# Shaping a nanobody against a CsbD-like protein

The target was a bacterial CsbD-like domain-containing protein, and the binder was a nanobody of 117 residues.

Target sequence: MQNNNKSIKDDWVKITRIIKARFKKITDDNIESMEENLELLTDHLQSIYGYTKDRADKELEKLKASIHAATKPKKKVSSKNEVSPNDTQQV

Starting nanobody: EVQLVESGGGLVQPGRSLTLSCAASGFTGRPLYMGWYRQAPGKQRELVAAIALGLTKYADSVKGRFTISRDNAKNSIYLQMNSLRPEDTALYYCAAVAGVRDPTEYWGQGTQVTVSS

Co-folded model of the target and the binder:
């Protein structure tokens, strides 16, 4: 009936938003030129921001970590540390 | 015309393995986001695995058992499904988004995977 609240575009929007928020000078054309290889971002960082290769590589690692965290499924909540469900809540 | 064609579905016993394939054609370049989704009867469609910009993502229910891979030369993605369970029974769809400027979602027709004794 309804598609769920998640579509494949939701993950894509998160990834592209993170890239553009972190690197304001990176354009949509730059992103599309990477052809499924995020490692090519280092070329853009060097040419556009004047980064050294070492700096660009470190920034790429930070970006990958941010993308991974933002697209990670939520973990299930196990329990609160304050309350024992078998003990006090039943009273 | 853009097409995504799945193959490799079938009937298998629990604990066995199956490999799904999805061939993409008709795109002017390589799609930037591709993935596998599944829908069991009476359930909502859910993400199984995806590749975007070379990064992979898996649903918790399949981590360690399923592996997504991509062959850019063939514009294809694959889903290796190991240790199959009856709960994996579903219609499996390939999906893609072409790019930033063309965020159109493309879907295949689906391939049925049935895991049953």
């Amino acid at each position: 009936m309804q598609n769920n609240n998640k579509s494949i575009k939701d993950d894509w929007v998160k990834i592209t938003r993170i890239i553009k928020a972190r690197f304001k000078k990176i354009t949509d054309d730059n992103i599309e030129s990477m052809e499924e290889n995020l490692e090519l971002l280092t070329d853009h960082l060097q040419s556009i921001y004047g980064y050294t290769k070492d700096r660009a590589d470190k920034e790429l690692e930070k970006l990958k970590a941010s993308i991974h965290a933002a697209t990670k499924p939520k973990k299930k909540v196990s329990s609160k540390n304050e309350v024992s469900p078998n003990d006090t809540q039943q009273v | 015309e853009v097409q995504l064609v799945e193959s490799g579905g079938g009937l298998v016993q629990p604990g066995r393995s199956l490999t799904l394939s999805c061939a993409a054609s008709g795109f002017t370049g390589r799609p930037l986001y591709m993935g596998w989704y599944r829908q069991a009867p009476g359930k909502q469609r859910e993400l199984v695995a995806a590749i975007a910009l070379g990064l992979t993502k898996y649903a918790d229910s399949v981590k360690g058992r399923f592996t997504i891979s991509r062959d850019n030369a063939k514009n294809s993605i694959y889903l290796q499904m190991n240790s199959l369970r009856p709960e994996d029974t579903a219609l499996y769809y390939c999906a893609a988004v072409a790019g930033v400027r063309d965020p159109t979602e493309y879907w295949g027709q689906g391939t049925q995977v049935t895991v049953s004794s």

The site was largely helical. One target helix presented Ile8 and Trp12, while an acidic stretch ran from Asp28, Asp29 and Glu32 into a loop bearing Glu35 and Glu36. The nanobody met this surface with its three binding loops, CDR1, CDR2 and CDR3, and a few framework residues. Numbering is sequential along each chain and follows no antibody scheme.

Every structure and every effect on binding described here came from computation, not experiment. Each variant was built on, and compared with, the best design so far, called the working design.

## The CDR2 and CDR3 contacts

The first variant combined Lys57Asn, Ala95Phe and Pro103Leu. Lys57 had formed a salt bridge with target Asp11 and a hydrogen bond to the backbone of Thr71. Ala95 had rested on target Ile8, and Pro103 had grazed Lys9.

These changes yielded a binder predicted to be tighter, and all three were kept. Asn57 retained only the bond to target Thr71, Phe95 offered Ile8 a larger side chain, and Leu103 reached Lys9 and Val13. Fuller nonpolar coverage of the helix may have helped, though no single change could be credited.

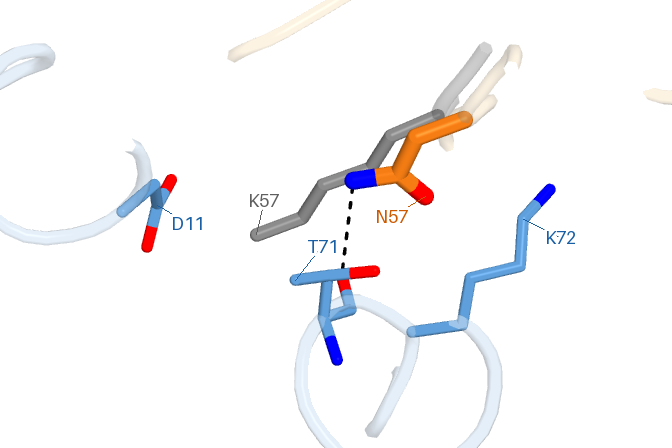
Lys57Asn beside target Asp11, Thr71 and Lys72, with the old side chain gray, the new one orange and target residues blue. Here and below, any dashes link polar atoms that lie close in one sampled model; the text counts only contacts that most of the models share.

Next came Pro31Asp, Leu53Phe and Arg101Pro. Pro31 had brushed target Glu36, Leu53 had lain against Trp12, Glu36 and Leu38, and Arg101 had paired with Asp29 and Glu32.

The set was predicted to reduce affinity sharply, and no reliable complex emerged. Proline lacks both arginine's charge and a backbone NH, so it may have undone those bonds, while Asp31 could have been repelled by target Glu36.

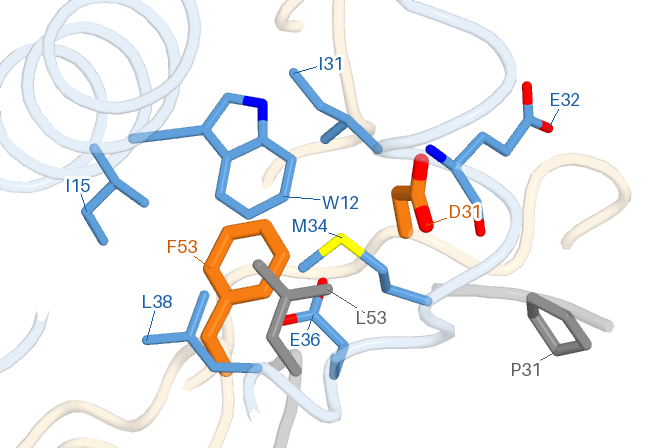
Leu53Phe and Pro31Asp with target Trp12, Met34, Glu36 and Leu38.

Asn57Tyr and Val100Arg replaced the hydrogen-bond partner of target Thr71 and a CDR3 valine nestled among target Thr16, Asp28, Ile31 and Glu32.

In the model, this variant behaved as a compromised binder. Tyr57 leaned on target Pro73 instead, Arg100 touched only Glu32, and the binder's Arg101 lost its salt bridges. Despite the nearby acids, position 100 seemed better suited to a compact nonpolar group.

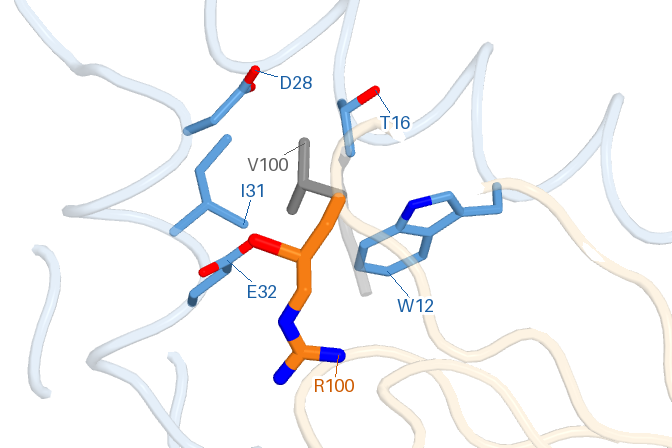
Val100Arg among target Trp12, Thr16, Asp28, Ile31 and Glu32.

## Around target Trp12

Leu32Tyr and Tyr33Met altered neighbors in CDR1. Both old residues had touched target Trp12, with Leu32 also meeting Glu32 and Glu36, and Tyr33 meeting Ile8 and Asp11.

The bottom line was poorer predicted binding. The nanobody could not be placed with confidence, so crowding at position 32 and the loss of a ring at 33 remained only possible explanations.

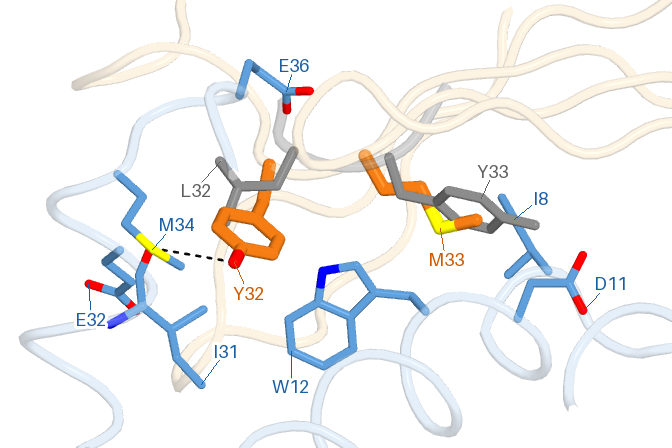
Leu32Tyr and Tyr33Met near target Ile8, Asp11, Trp12 and Glu32.

Another variant carried Tyr33Ile, Tyr58Ala and Glu105Val. Tyr33 had spanned target Ile8, Asp11 and Trp12, whereas Tyr58 had no lasting partner. Glu105, in CDR3, had hydrogen-bonded to target Ser7, touched Ile8 and formed a salt bridge with Lys9.

The computed binding outlook was negative. Ile33 reached only target Trp12, and Val105 sat against Asn5, Ile8 and Lys9 without polar bonds. Less coverage of the helix and the missing charge pair probably outweighed some new contacts elsewhere.

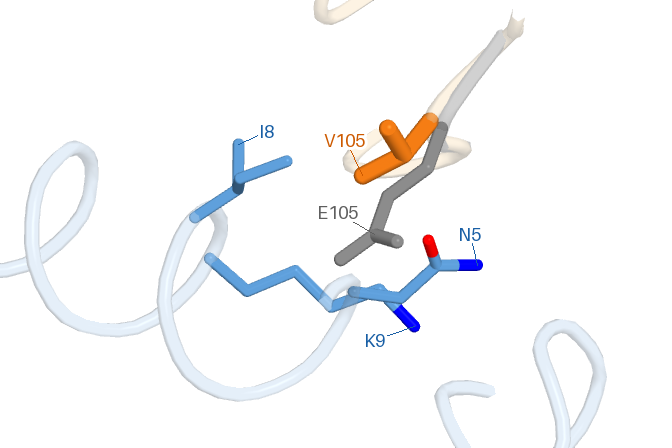
Glu105Val with target Asn5, Ile8 and Lys9, the old binder laid onto the new pose.

Arg30Ile and Leu32Trp both fell in CDR1, where Arg30 had made a salt bridge with target Glu35 and Leu32 had lain between Trp12, Glu32 and Glu36.

Once they were introduced, the nanobody became a weaker binder in the prediction. Ile30 touched target Glu35 and Glu36 without complementing their charge, and Trp32 met Trp12, Ile31 and Glu32. The binder's Arg101 also lost its backbone bond to target Glu32. Trading polar bonds for bulk appeared unhelpful here.

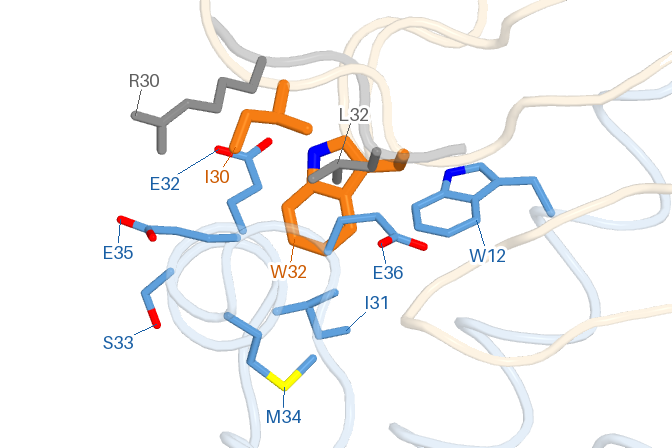
Leu32Trp and Arg30Ile beside target Trp12, Ile31, Glu32, Glu35 and Glu36.

Leu32Phe, Leu53Asn and Gly54Arg followed. Both leucines had contacted target Trp12, and the backbones of Leu53 and Gly54 had bonded to those of target Leu38 and Glu36, respectively.

Applied together, the changes gave a far looser predicted binder with no dependable placement. A polar residue at 53 and a long side chain at 54 might have disturbed the close approach of the two backbones.

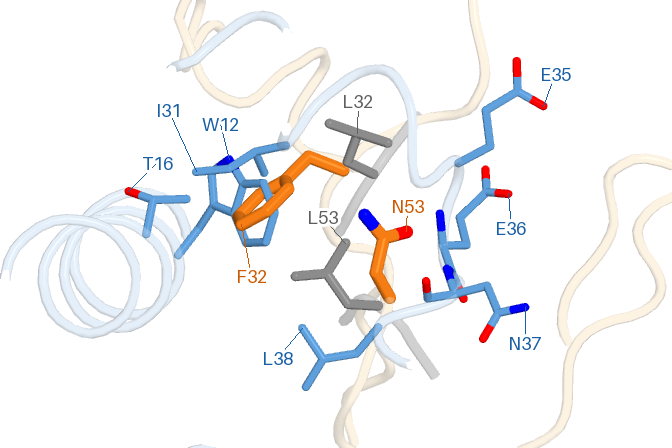
Leu53Asn and Leu32Phe near target Trp12, Glu36 and Leu38, with the variant laid onto the earlier design's pose.

Pro31Thr, Ala52Leu and Gly99Trp changed one residue in each loop. Pro31 had skimmed target Glu36. Ala52 had sat against target Trp12, to which the backbone of Gly99 had made a hydrogen bond.

This combination was computed to be strongly affinity-reducing, and its binding geometry was uncertain. The small residues flanking the target tryptophan plausibly had little room to grow.

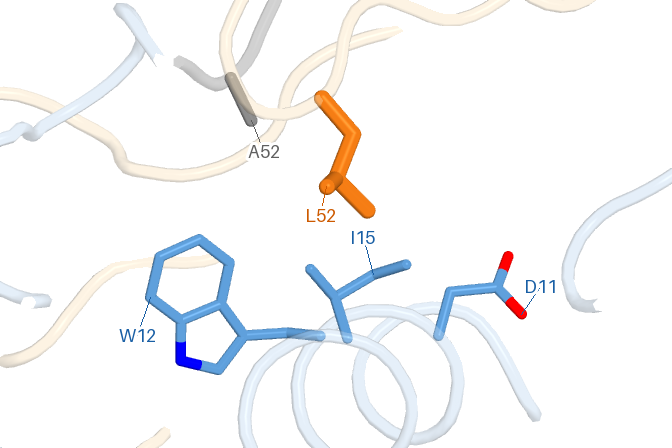
Ala52Leu next to target Asp11, Trp12 and Ile15.

## CDR3 and the target's acidic stretch

Ala98Pro was paired with Arg101Tyr. Ala98 had made no consistent contact, while Arg101 had touched target Asp28 and formed salt bridges with Asp29 and Glu32.

The variant behaved as an improved binder in the model and became the working design. Tyr101 lay against target Asp28 and Glu32 and hydrogen-bonded to Asp29. Pro98 still had no steady partner, but may have stiffened the loop. Their contributions could not be separated.

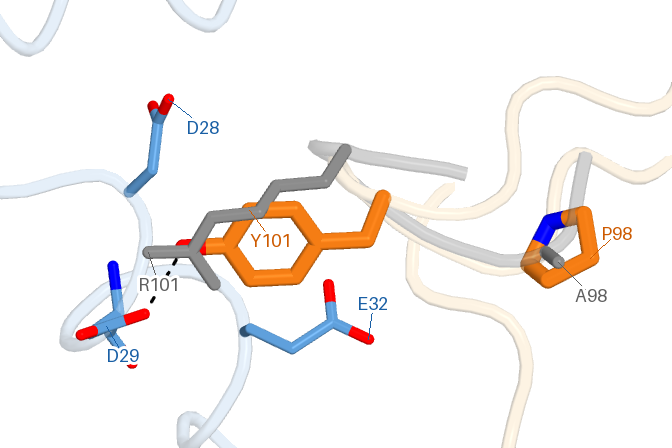
Arg101Tyr and Ala98Pro with target Asp28, Asp29 and Glu32.

Phe95Ala, Tyr101Arg and Leu103Pro restored three starting residues. Phe95 had covered target Ile8, Tyr101 had engaged Asp28, Asp29 and Glu32, and Leu103 had met Lys9 and Val13.

The upshot was much poorer predicted binding. The nanobody shifted, with Ala95 still on target Ile8, Arg101 again paired with Asp29, and Pro103 scarcely reaching Lys9. Thinner packing along the helix was a likely cause.

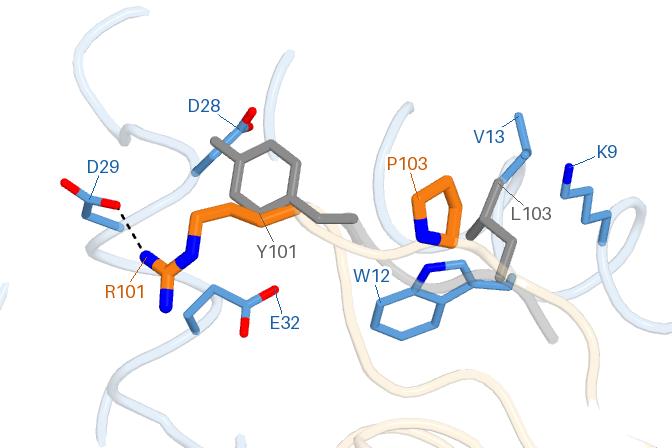
Tyr101Arg and Leu103Pro with target Lys9, Val13, Asp29 and Glu32.

Leu32Asn, Gly54Pro and Phe95Leu came next. In the working design, Leu32 touched target Trp12 and Ile31, the Gly54 backbone bonded to Glu36, and Phe95 rested on Ile8.

The predicted outlook for binding was strongly negative. With no trustworthy complex to inspect, the cause stayed open, although proline could have distorted the CDR2 turn while the other changes removed nonpolar surface.

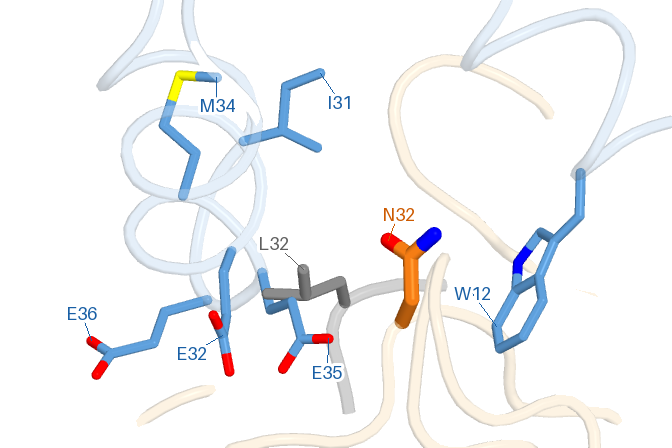
Leu32Asn near target Trp12, Ile31, Glu32 and Glu36.

Thr56Glu, Phe95Met and Val100Asn were tried together. Thr56 had only brushed target Lys64, Phe95 had contacted Ile8, and Val100 had fitted among Trp12, Thr16, Asp28, Ile31 and Glu32.

With these in place, the nanobody was expected to bind far more weakly, and its position was unresolved. Putting a polar amide into the valine's partly nonpolar niche may have been costly.

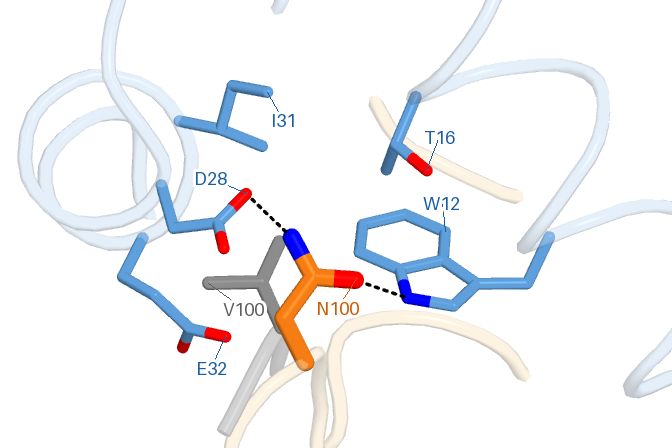
Val100Asn among target Trp12, Thr16, Asp28, Ile31 and Glu32.

## The target's Met34 to Glu36 loop and its surroundings

Arg30Ser, Leu32Lys and Tyr101Arg redistributed the binder's positive charge. Arg30 had paired with target Glu35, Leu32 had touched Trp12 and Ile31, and Tyr101 had hydrogen-bonded to Asp29.

The changes produced a tighter predicted binder and were carried forward. Ser30 made no stable contact, and Arg101 regained its salt bridge with target Asp29. Lys32 lay along target Trp12, bonded to the backbones of Glu32 and Met34, and paired with Glu36. Lysine seemed to suit this spot, its hydrocarbon stem standing in for leucine and its charged tip reaching the oxygens beyond, though it was never tested alone.

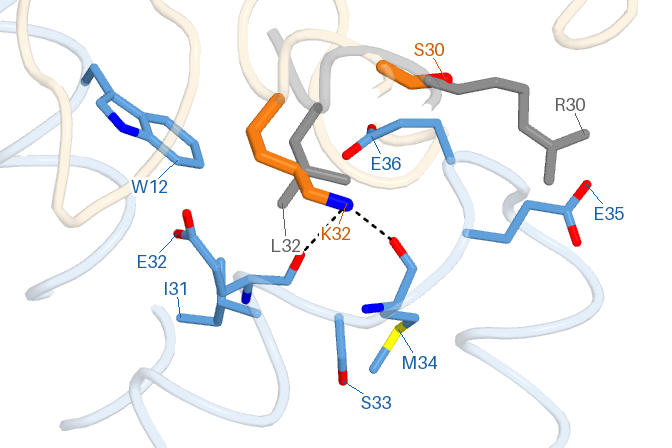
Leu32Lys and Arg30Ser with target Trp12, Glu32, Met34, Glu35 and Glu36.

The next variant held Ala52Arg, Asn57Val and Val100Phe. Ala52 had touched target Trp12, Asn57 had bonded to His68 and Thr71, and Val100 had occupied its niche beside Ile31 and Glu32.

It behaved as a severely compromised binder in the model. The nanobody moved, and although Arg52 gained a salt bridge with target Asp11, Val57 made no hydrogen bonds and Phe100 lost Ile31 and Glu32. The binder's Lys32 also lost its bonds to the target backbone. The larger side chains may have pushed the loops out of register.

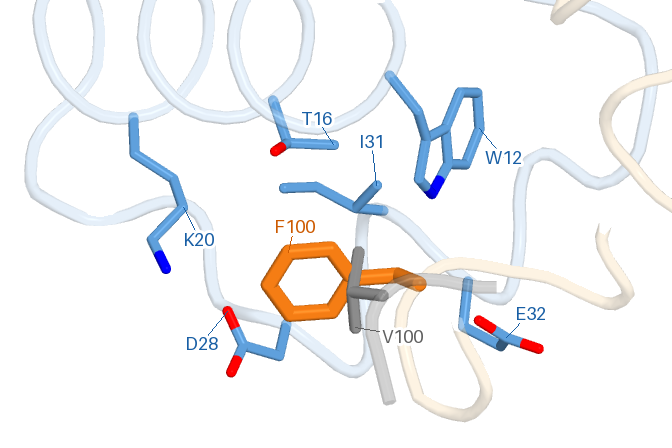
Val100Phe beside target Trp12, Thr16, Asp28, Ile31 and Glu32.

Lys32Pro, Leu53Met and Glu105Trp spanned all three loops. Lys32 had linked target Trp12 to the acidic loop, Leu53 had touched Met34, and Glu105 had bonded to Ser7 and the backbone of Lys9.

The verdict was much poorer computed binding, without a credible arrangement of the two proteins. Neither proline nor tryptophan seemed likely to reproduce the bonds of the charged residue it replaced.

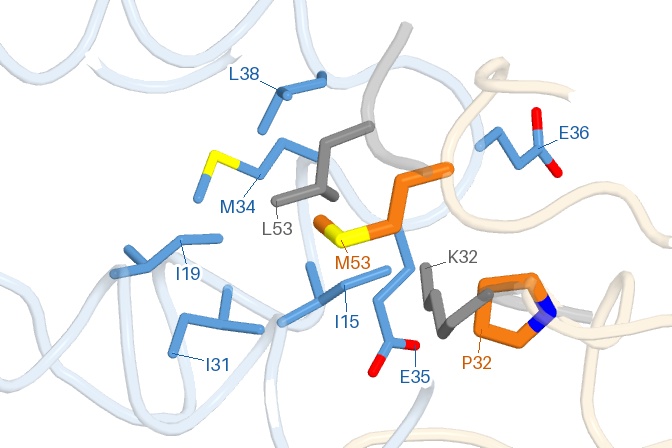
Leu53Met and Lys32Pro near target Ile31, Met34, Glu36 and Leu38.

## Along CDR2 and the target helices

Gly54Arg, Asn57Asp and Tyr58Trp all lay in CDR2. Gly54 had lightly touched target Glu36, Asn37 and Leu38. Asn57 had bonded to target His68 and Thr71, and the Tyr58 backbone to His68.

The modelled binding outlook was very unfavorable, and no well-defined complex was available to explain it. Like the earlier variants that replaced Gly54, this one may have strained a turn that relied on glycine's flexibility.

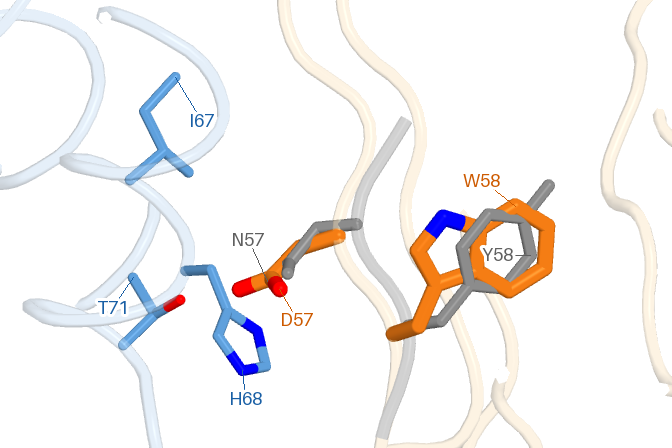
Asn57Asp and Tyr58Trp with target Ile67, His68 and Thr71, the variant laid onto the earlier design's pose.

Leu53Phe and Arg101Ser replaced the leucine against target Met34 and the arginine paired with target Asp29.

Once both were introduced, predicted binding became far weaker. Phe53 reached widely, to target Trp12, Ile19, Ile31, Met34 and Leu38, and the Ser101 backbone bonded to Glu32. However, the salt bridge to target Asp29 vanished, as did the one from binder Lys32 to Glu36. Extra nonpolar contact apparently could not make up for those charge pairs.

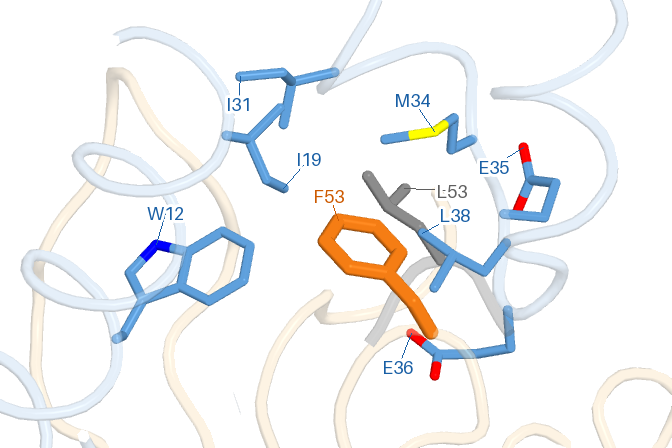
Leu53Phe among target Trp12, Ile19, Ile31, Met34 and Leu38.

Ser30Arg, Phe95Ala and Leu103Pro each brought back a starting residue. Ser30 had lacked a steady partner, while Phe95 and Leu103 had rested on target Ile8 and Val13.

These changes yielded a much looser binder in the prediction. Arg30 recovered its salt bridge with target Glu35, Ala95 stayed on Ile8, and Pro103 met Lys9, but the nanobody shifted and its Lys32 lost the bonds to target Met34 and Glu36. Both variants that reverted positions 95 and 103 moved the binder, suggesting that this pair helped to seat it.

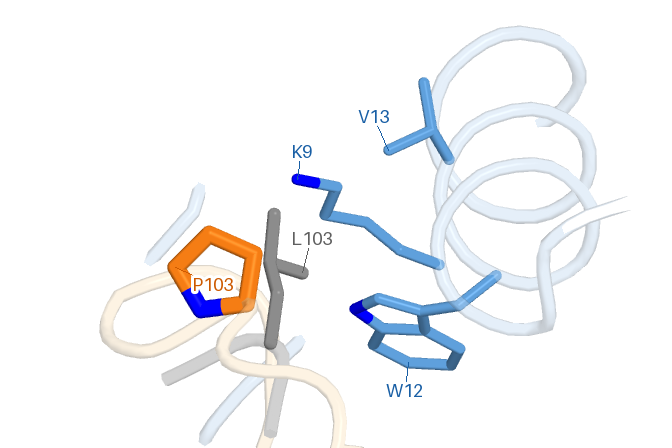
Leu103Pro beside target Lys9, Trp12 and Val13.

## The whole interface

The best design overall carried Arg30Ser, Leu32Lys, Lys57Asn, Ala95Phe, Ala98Pro and Pro103Leu, with position 101 back at its original arginine. It was predicted to bind far better than the starting nanobody, and its interface was modelled with confidence.

Final nanobody: EVQLVESGGGLVQPGRSLTLSCAASGFTGSPKYMGWYRQAPGKQRELVAAIALGLTNYADSVKGRFTISRDNAKNSIYLQMNSLRPEDTALYYCFAVPGVRDLTEYWGQGTQVTVSS

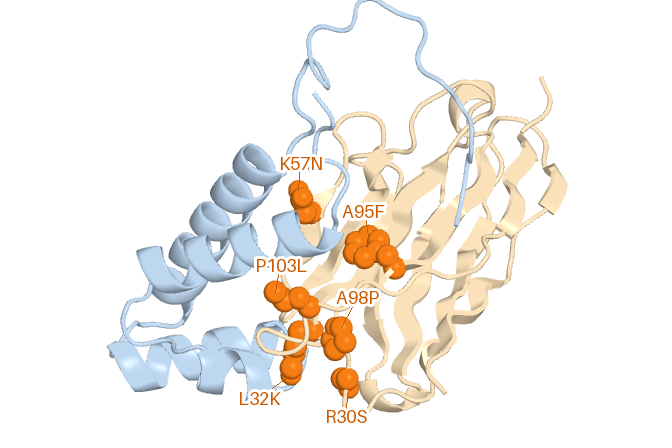
The final complex, with the target pale blue, the binder pale orange and side chains that differ from the start shown as orange spheres.

Because changes always came in groups, the preferences at individual positions are inferences. Along the target helix bearing Ile8, Trp12 and Val13, the predictions favored aromatic and nonpolar cover from binder Tyr33, Phe95 and Leu103. Close around target Trp12, they favored small residues: Ala52, Gly99 and the compact Val100.

Toward the target's acidic stretch, they favored well-placed positive charge, with binder Lys32 reaching Glu36 and Arg101 reaching Asp29, although a hydrogen-bonding tyrosine also served at 101. At the edges, binder Asn57 and Glu105 supplied hydrogen bonds, while Leu53 and Gly54 suited the approach to the target loop.

The predictions argued against bulk at binder positions 52, 54, 99 and 100, aromatic rings at 32 and 53, and proline where a residue donated hydrogen bonds. They favored nonpolar contact that left the surrounding polar bonds largely intact.